Scientist: The starting design is a 63-residue minibinder against an SdpR family autorepressor, a transcription factor from Allobaculum.

Target: MALQNVLKTCSDPINRQILDLLREQSMNAGEIARHFSISAAAVSQHLSALKTAGLVRCERSGKFLVYELNASVLEEAAIWIQSLLNTAPAEQMDSNSVPSESSAAKI

Starting binder: SRSRDRERDRERRRRLRRRRALIDAVLDILFYLGKKADTGDEESIKEVLKKHADYFREKLEEA

Structure prediction before any mutation:
């Protein structure tokens, strides 16, 4: 359930760009909005979705809410991805399997 | 000593680069999964991971 929301939220290009900004430094909503051509209200809706998914968090700093990347959630996702790769890999990605159509389109 | 301070600074920069690279790799993988998999279906997610397993492992190990 939470994973489904994380994946869906991360695949939005605006959300991904916000996450990239917050990886560099924490920012308030106004600072974030300056990087986009969409309205400040639309940026606020994206930030709400990111917060609901647990990908960002915010803290009060004076008059403003300052957003930051929730790096621990992403580190947990890395562990989860590695776990799935370790339980899955044995038979289906060996050299005998021929993904011919994918291979022919390889780029 | 100054020698130890320079070594601590180099180690700190290495740790920050690794963490940043890990976060980048995870975000790329999550973005790809969200685009390619049926996110409500764990088997769909596993299938996409298996299909590109060597690429995803390499990306995480470079972090």
């Amino acid at each position: 359930m939470a994973l489904q929301n994380v994946l869906k939220t991360c695949s939005d290009p605006i959300n991904r760009q916000i996450l990239d900004l917050l990886r560099e430094q924490s920012m308030n909503a106004g600072e974030i909005a300056r990087h986009f051509s969409i309205s400040a209200a639309a940026v606020s809706q994206h930030l709400s979705a990111l917060k609901t998914a647990g990908l960002v968090r915010c803290e009060r700093s004076g008059k403003f809410l300052v957003y930051e990347l929730n790096a621990s959630v992403l580190e947990e996702a890395a562990i989860w991805i590695q776990s799935l790769l370790n339980t899955a890999p044995a038979e289906q990605m060996d050299s005998n399997s021929v993904p011919s159509e994918s291979s022919a389109a390889k780029i | 000593s100054r020698s130890r301070d320079r070594e601590r600074d180099r180690e700190r920069r290495r740790r920050l680069r690794r963490r940043r690279a890990l976060i980048d790799a995870v975000l790329d993988i999550l973005f790809y999964l969200g685009k390619k998999a049926d996110t409500g279906d764990e088997e769909s997610i596993k299938e996409v991971l298996k299909k590109h397993a060597d690429y995803f492992r390499e990306k995480l190990e470079e972090a």

How does it sit?

Colleague: The structures and binding outcomes here are all predictions from a modeled interface, not measurements. The binder's first helix lays I23, V26, L27, I29 and L30 against a largely helical target surface that includes L7, L19, L74, A78 and I81. Binder D24 and D28 form salt bridges with target R23 and R16, while the second helix covers target W80, L84 and L85.

Scientist: With that as the baseline, what about F to Y at position 31 and K to R at position 46? F31 rests on target S11 and R16, and K46 on target L84.

Colleague: Predicted affinity holds steady. Y31 keeps the same partners, R46 only grazes target L84, and binder K35 gains a hydrogen bond to target S11's backbone. Both mutations largely preserve the chemistry.

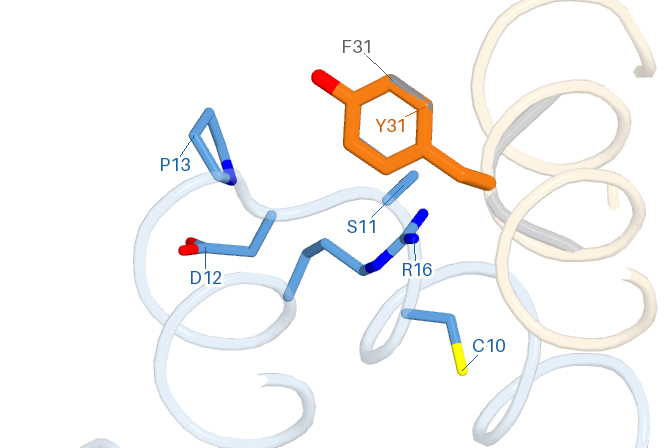
F to Y at position 31 near target S11 and R16, with the old side chain gray, the new one orange and target residues blue. Each close-up shows one of several predicted models, with close polar atoms joined by dashes; the description keeps to bonds found in a majority of the models.

Scientist: And K to E at position 50, where the lysine touches target A88?

Colleague: Computed binding stays about level. E50 has no lasting target contact, so that touch seems dispensable.

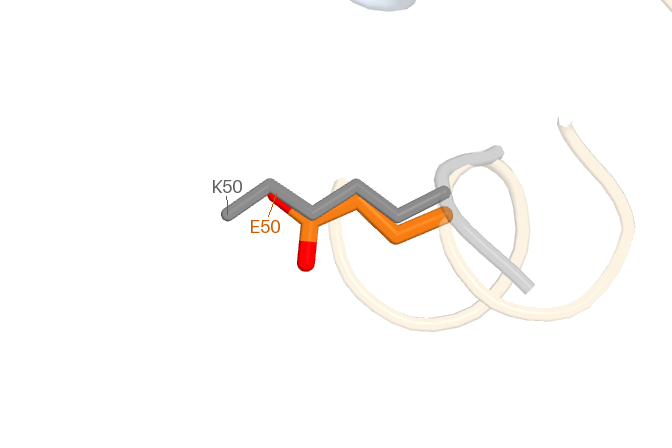
K to E at position 50, with the old binder overlaid on the new pose and no target residue close enough to draw.

Scientist: What about F to Y at position 31 alone, at target S11 and R16?

Colleague: Again, predicted affinity barely moves. The ring keeps its partners, and hydrogen bonds appear from binder L27's backbone to target R16 and from binder K35 to target S11's backbone. Either aromatic ring apparently serves.

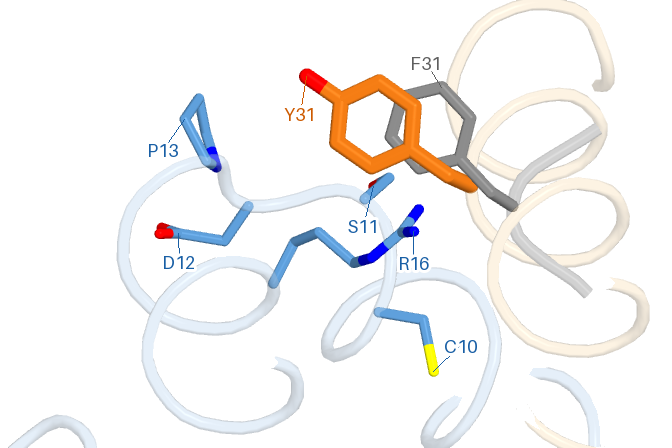
F to Y at position 31, beside target S11, P13 and R16.

Scientist: Next, E to R at position 42 with F to Y at position 56? The originals just brush target L84 and L85, respectively.

Colleague: The candidate is about as likely to bind, by the model. Y56 settles against target L85 and R42 finds no stable partner. Both positions look peripheral.

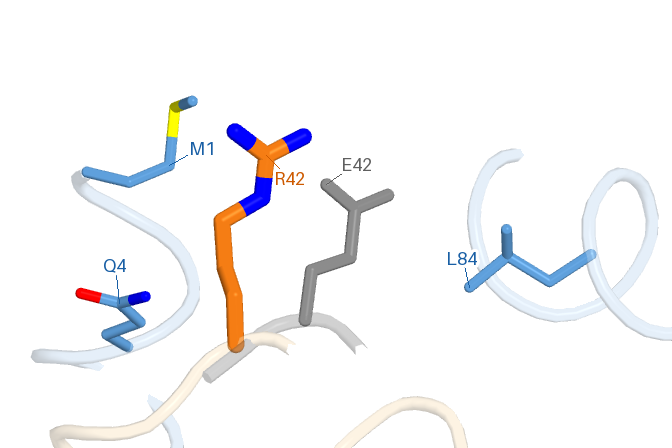
E to R at position 42, with target M1, Q4 and L84.

Scientist: How about R to L at position 20 and L to M at position 60? R20 pairs with target E24, and L60 leans on target Q82.

Colleague: Computed binding is essentially unchanged. L20 gives up the salt bridge but meets target R23 through packing and a backbone hydrogen bond, while M60 adds target A78. Gains and losses may cancel.

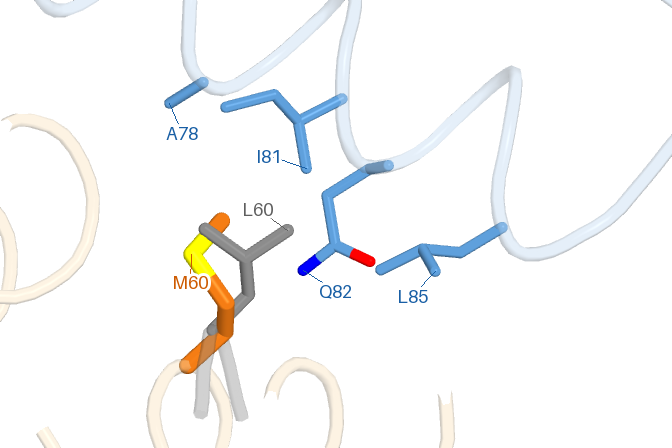
L to M at position 60, among target A78, I81, Q82 and L85.

Scientist: What follows from I to L at position 29 and L to F at position 30? I29 contacts target I81, and L30 target L7 and C10.

Colleague: Predicted affinity decreases, and no reliable pose emerges. Both replacements are hydrophobic, so shape may matter here, though neither can be singled out.

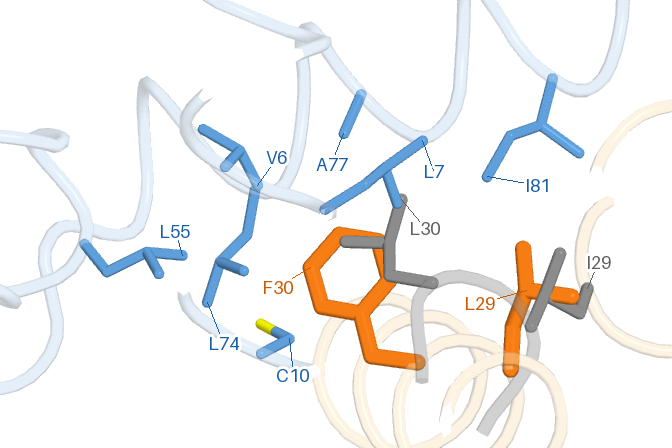
I to L at position 29 and L to F at position 30, near target L7, C10 and I81.

Scientist: And R to K at position 20 with K to T at position 35? R20 bridges to target E24, and K35 lies against target S11.

Colleague: There is little change in computed binding. K20 retains the charge and the bridge. The shorter T35 hardly reaches target S11, suggesting that contact contributes little.

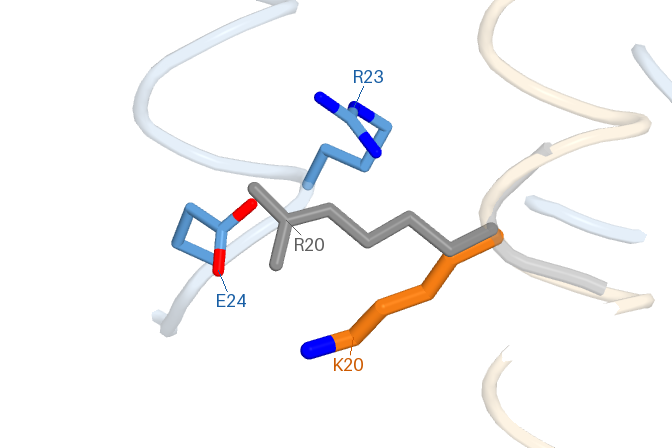
R to K at position 20, with target R23 and E24.

Scientist: What about L to Y at position 16, which has no consistent target contact?

Colleague: Predicted affinity stays put. Y16 has none either, probably because it lies outside the interface.

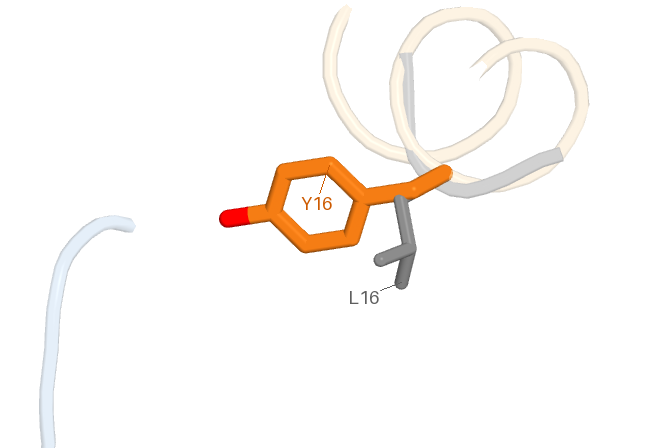
L to Y at position 16, with no target residue near enough to show.

Scientist: And L to K at position 30, the leucine against target L7 and C10?

Colleague: Computed binding goes down sharply, with no trustworthy pose. This lone mutation presumably puts a charge into a hydrophobic patch, where little compensates for stripping away its water.

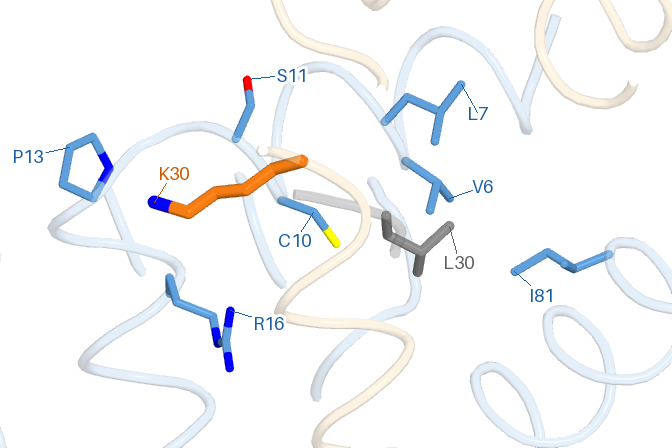
L to K at position 30, overlaid on the earlier pose near target V6, L7, C10 and I81.

Scientist: How about D to W at position 28 and I to W at position 29? D28 pairs with target R16, and I29 touches target I81.

Colleague: This candidate is far less likely to bind, by the model, and its placement is uncertain. Losing the acid, crowding the interface with large rings, or both could be responsible.

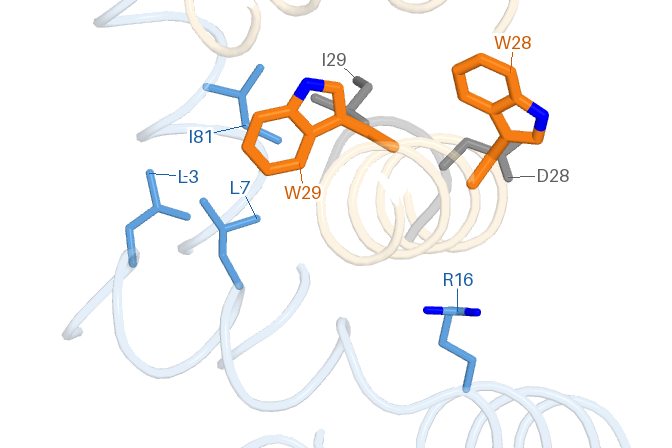
D to W at position 28 and I to W at position 29, with target L7, R16 and I81.

Scientist: Next, L to K at position 27 with K to R at position 46? L27 nestles among target R16, L19 and L74, and K46 meets target L84.

Colleague: Predicted affinity decreases. K27 keeps target L19 and forms a salt bridge with target D20, but leaves R16 and L74. R46 loses its hold. Since R46 was tolerated earlier, the likelier cause is lost hydrophobic packing at 27.

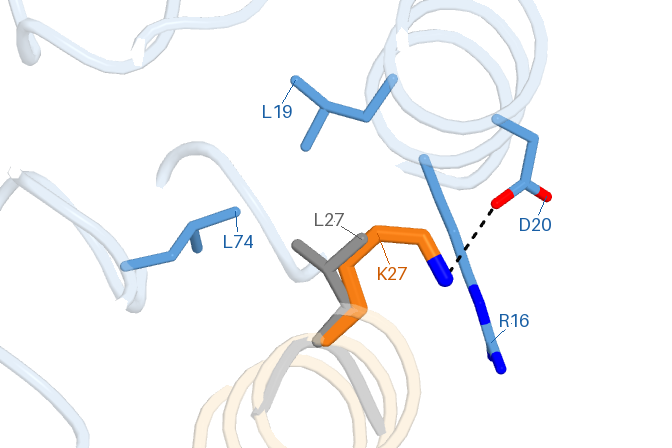
L to K at position 27, among target R16, L19, D20 and L74.

Scientist: And I to V at position 45, which sits on target L7 and W80?

Colleague: Computed binding hardly shifts. V45 reaches both residues, so a slightly smaller branched side chain seems sufficient.

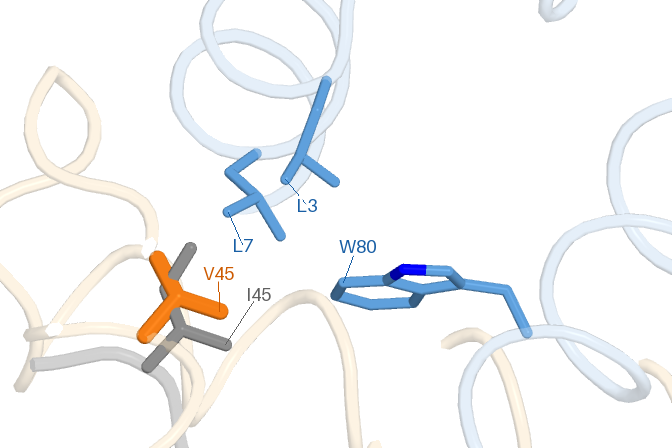
I to V at position 45, with target L3, L7 and W80.

Scientist: What of I to Y at position 29 and G to M at position 34? I29 rests on target I81, while G34 skims target L7 and S11.

Colleague: Predicted affinity decreases steeply, leaving no dependable pose. Both mutations add bulk, and either might keep the helix from seating.

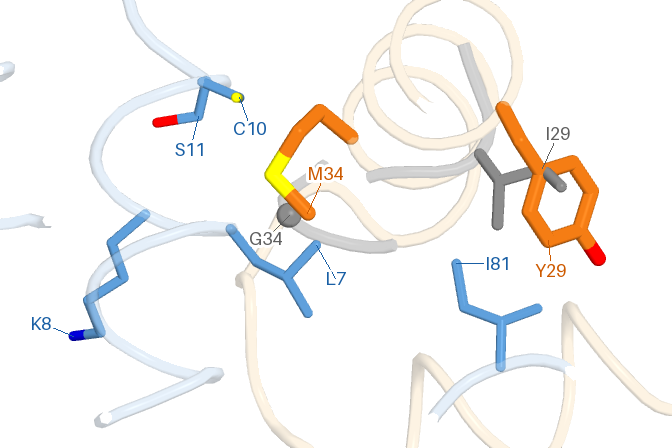
I to Y at position 29 and G to M at position 34, near target L7, S11 and I81.

Scientist: How about K to E at position 35 and L to H at position 49? K35 touches target S11, and L49 target L84 and L85.

Colleague: Computed binding goes down, and the binder shifts. E35 just grazes target R16. H49 keeps the leucine's partners and adds target I81, hydrogen bonding to its backbone, but binder I23 and L27 lose some original contacts. A polar ring among hydrophobic residues may disturb the fit, though E35 could contribute.

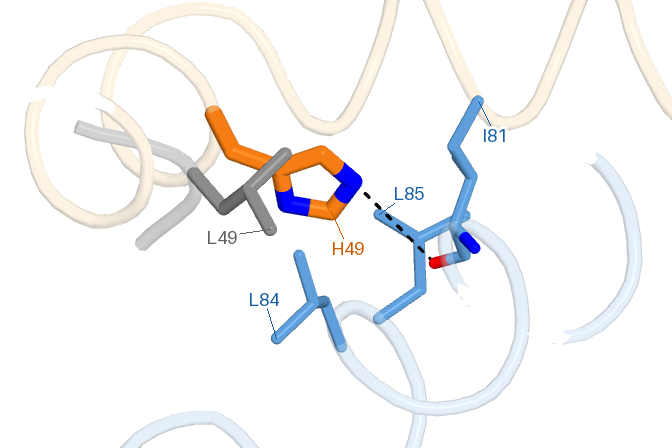
L to H at position 49, beside target I81, L84 and L85.

Scientist: And L to E at position 27 with L to M at position 30? L27 contacts target R16, L19 and L74, and L30 target L7 and C10.

Colleague: By the model, it is much less likely to bind, with no convincing pose. Burying an acid at 27 is a plausible cause, but methionine's share is unknown.

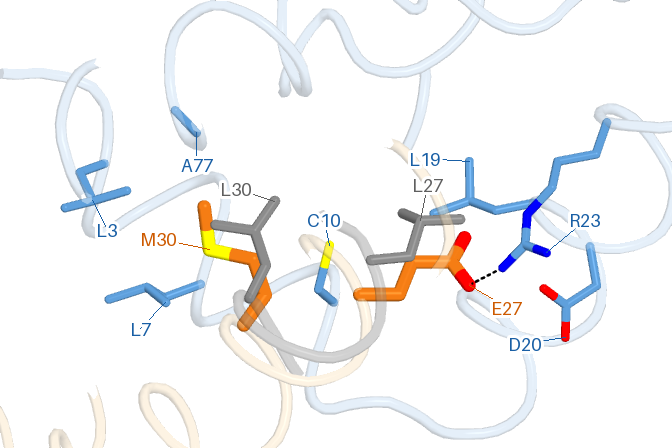
L to E at position 27 and L to M at position 30, near target L7, C10, L19 and D20.

Scientist: What about R to K at position 19, the partner of target E75?

Colleague: Predicted affinity is much the same. K19 preserves the salt bridge, so either positive side chain appears adequate.

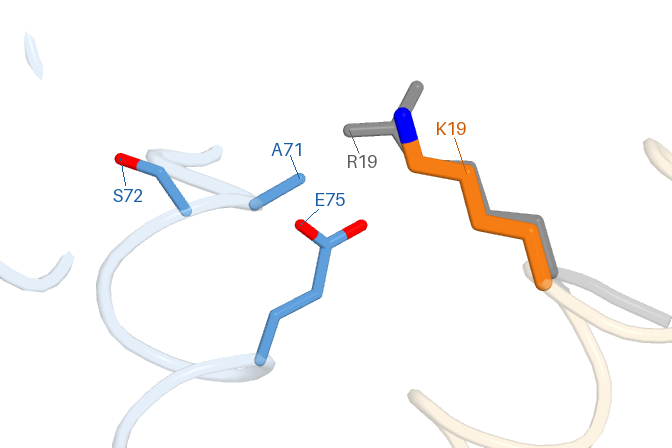
R to K at position 19, with target A71, S72 and E75.

Scientist: And I to Y at position 23, which lies against target R23 and L69?

Colleague: Computed binding goes up, making this the baseline. Y23 keeps target R23, trades L69 for A71, L74 and E75, and hydrogen bonds to E75. Tyrosine probably suits this spot by offering both a broad packing surface and a polar tip.

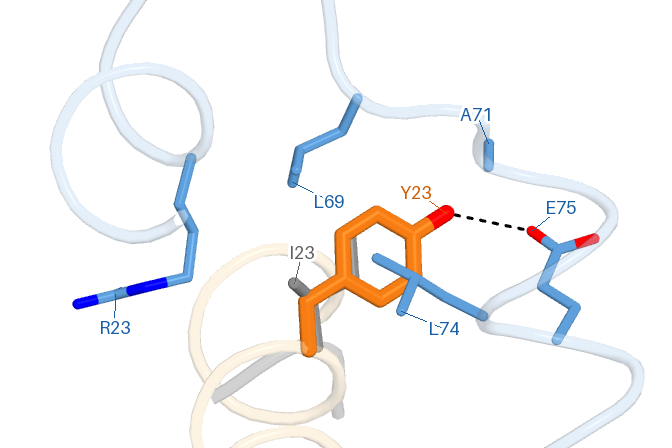
I to Y at position 23, among target R23, L69, A71, L74 and E75.

Scientist: On that baseline, what about R to D at position 20 and Y to H at position 55? R20 bridges to target E24, and its backbone now hydrogen bonds to target R23. Y55 has no regular partner.

Colleague: Predicted affinity increases, and both mutations carry forward. D20 forms a salt bridge with target R23, which binder Y23 no longer touches, while H55 stays off the target. An acid may complement that arginine better, but the mutations aren't separated.

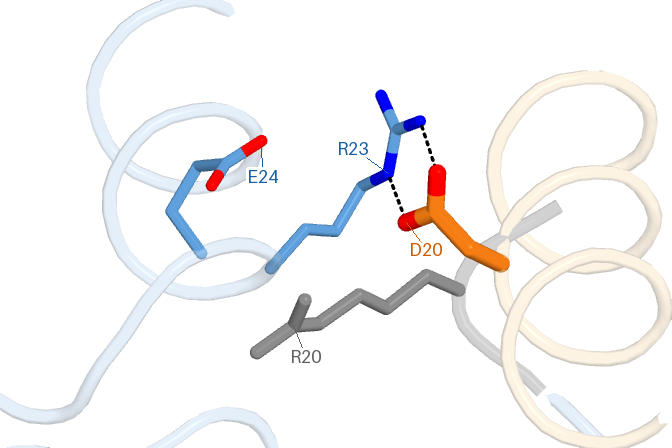
R to D at position 20, beside target R23 and E24.

Scientist: And L to I at position 33 with L to A at position 49? L33 now touches target L7 and W80, and L49 target I81, L84 and L85.

Colleague: This candidate is more likely to bind, by the model, and becomes the baseline. I33 keeps its partners, while A49 retains only target L84. Some second-helix contacts go, but binder L30 gains target W80 and I81, and binder I45 gains L84. A smaller residue at 49 may let the core seat closer, though I33 could matter too.

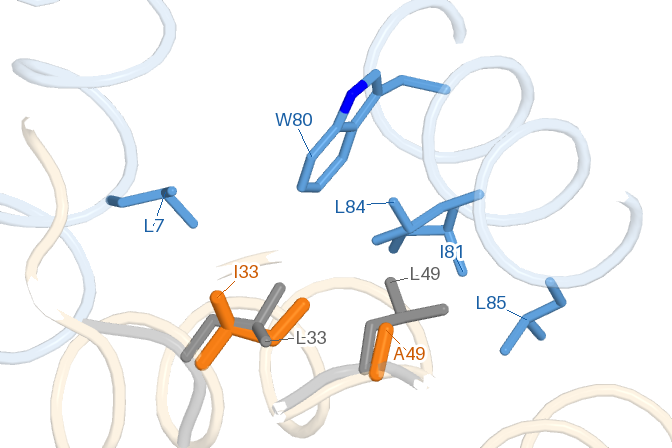
L to I at position 33 and L to A at position 49, with target L7, W80, I81, L84 and L85.

Scientist: Which design comes out best overall?

Colleague: That one, carrying D20, Y23, I33, A49 and H55. Its predicted affinity is far above the start's, and its modeled interface is confident.

Final binder: SRSRDRERDRERRRRLRRRDALYDAVLDILFYIGKKADTGDEESIKEVAKKHADHFREKLEEA

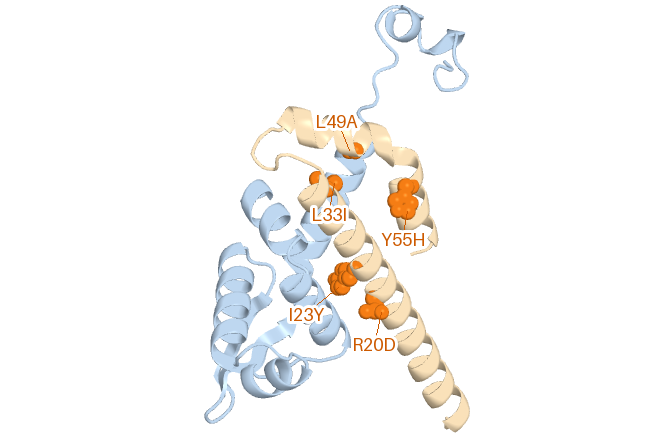
The final complex, with the target pale blue, the binder pale orange and side chains that differ from the start as orange spheres.

Scientist: So what does this target want from a binder?

Colleague: The predictions favor an aliphatic core: binder L27 against target L19 and L74, I29 against I81, and L30 against L7, C10 and W80, supported by I33 and isoleucine or valine at 45. Around it, they favor tyrosine at 23 reaching target E75, and acids at 20, 24 and 28 facing target R23 and R16. Alanine at 49 works alongside I33, and position 31 accepts phenylalanine or tyrosine.

They disfavor charge at 27 or 30, even with a new salt bridge. Added bulk at 28, 29, 30 or 34 and histidine at 49 also look risky, although that evidence comes only from paired mutations.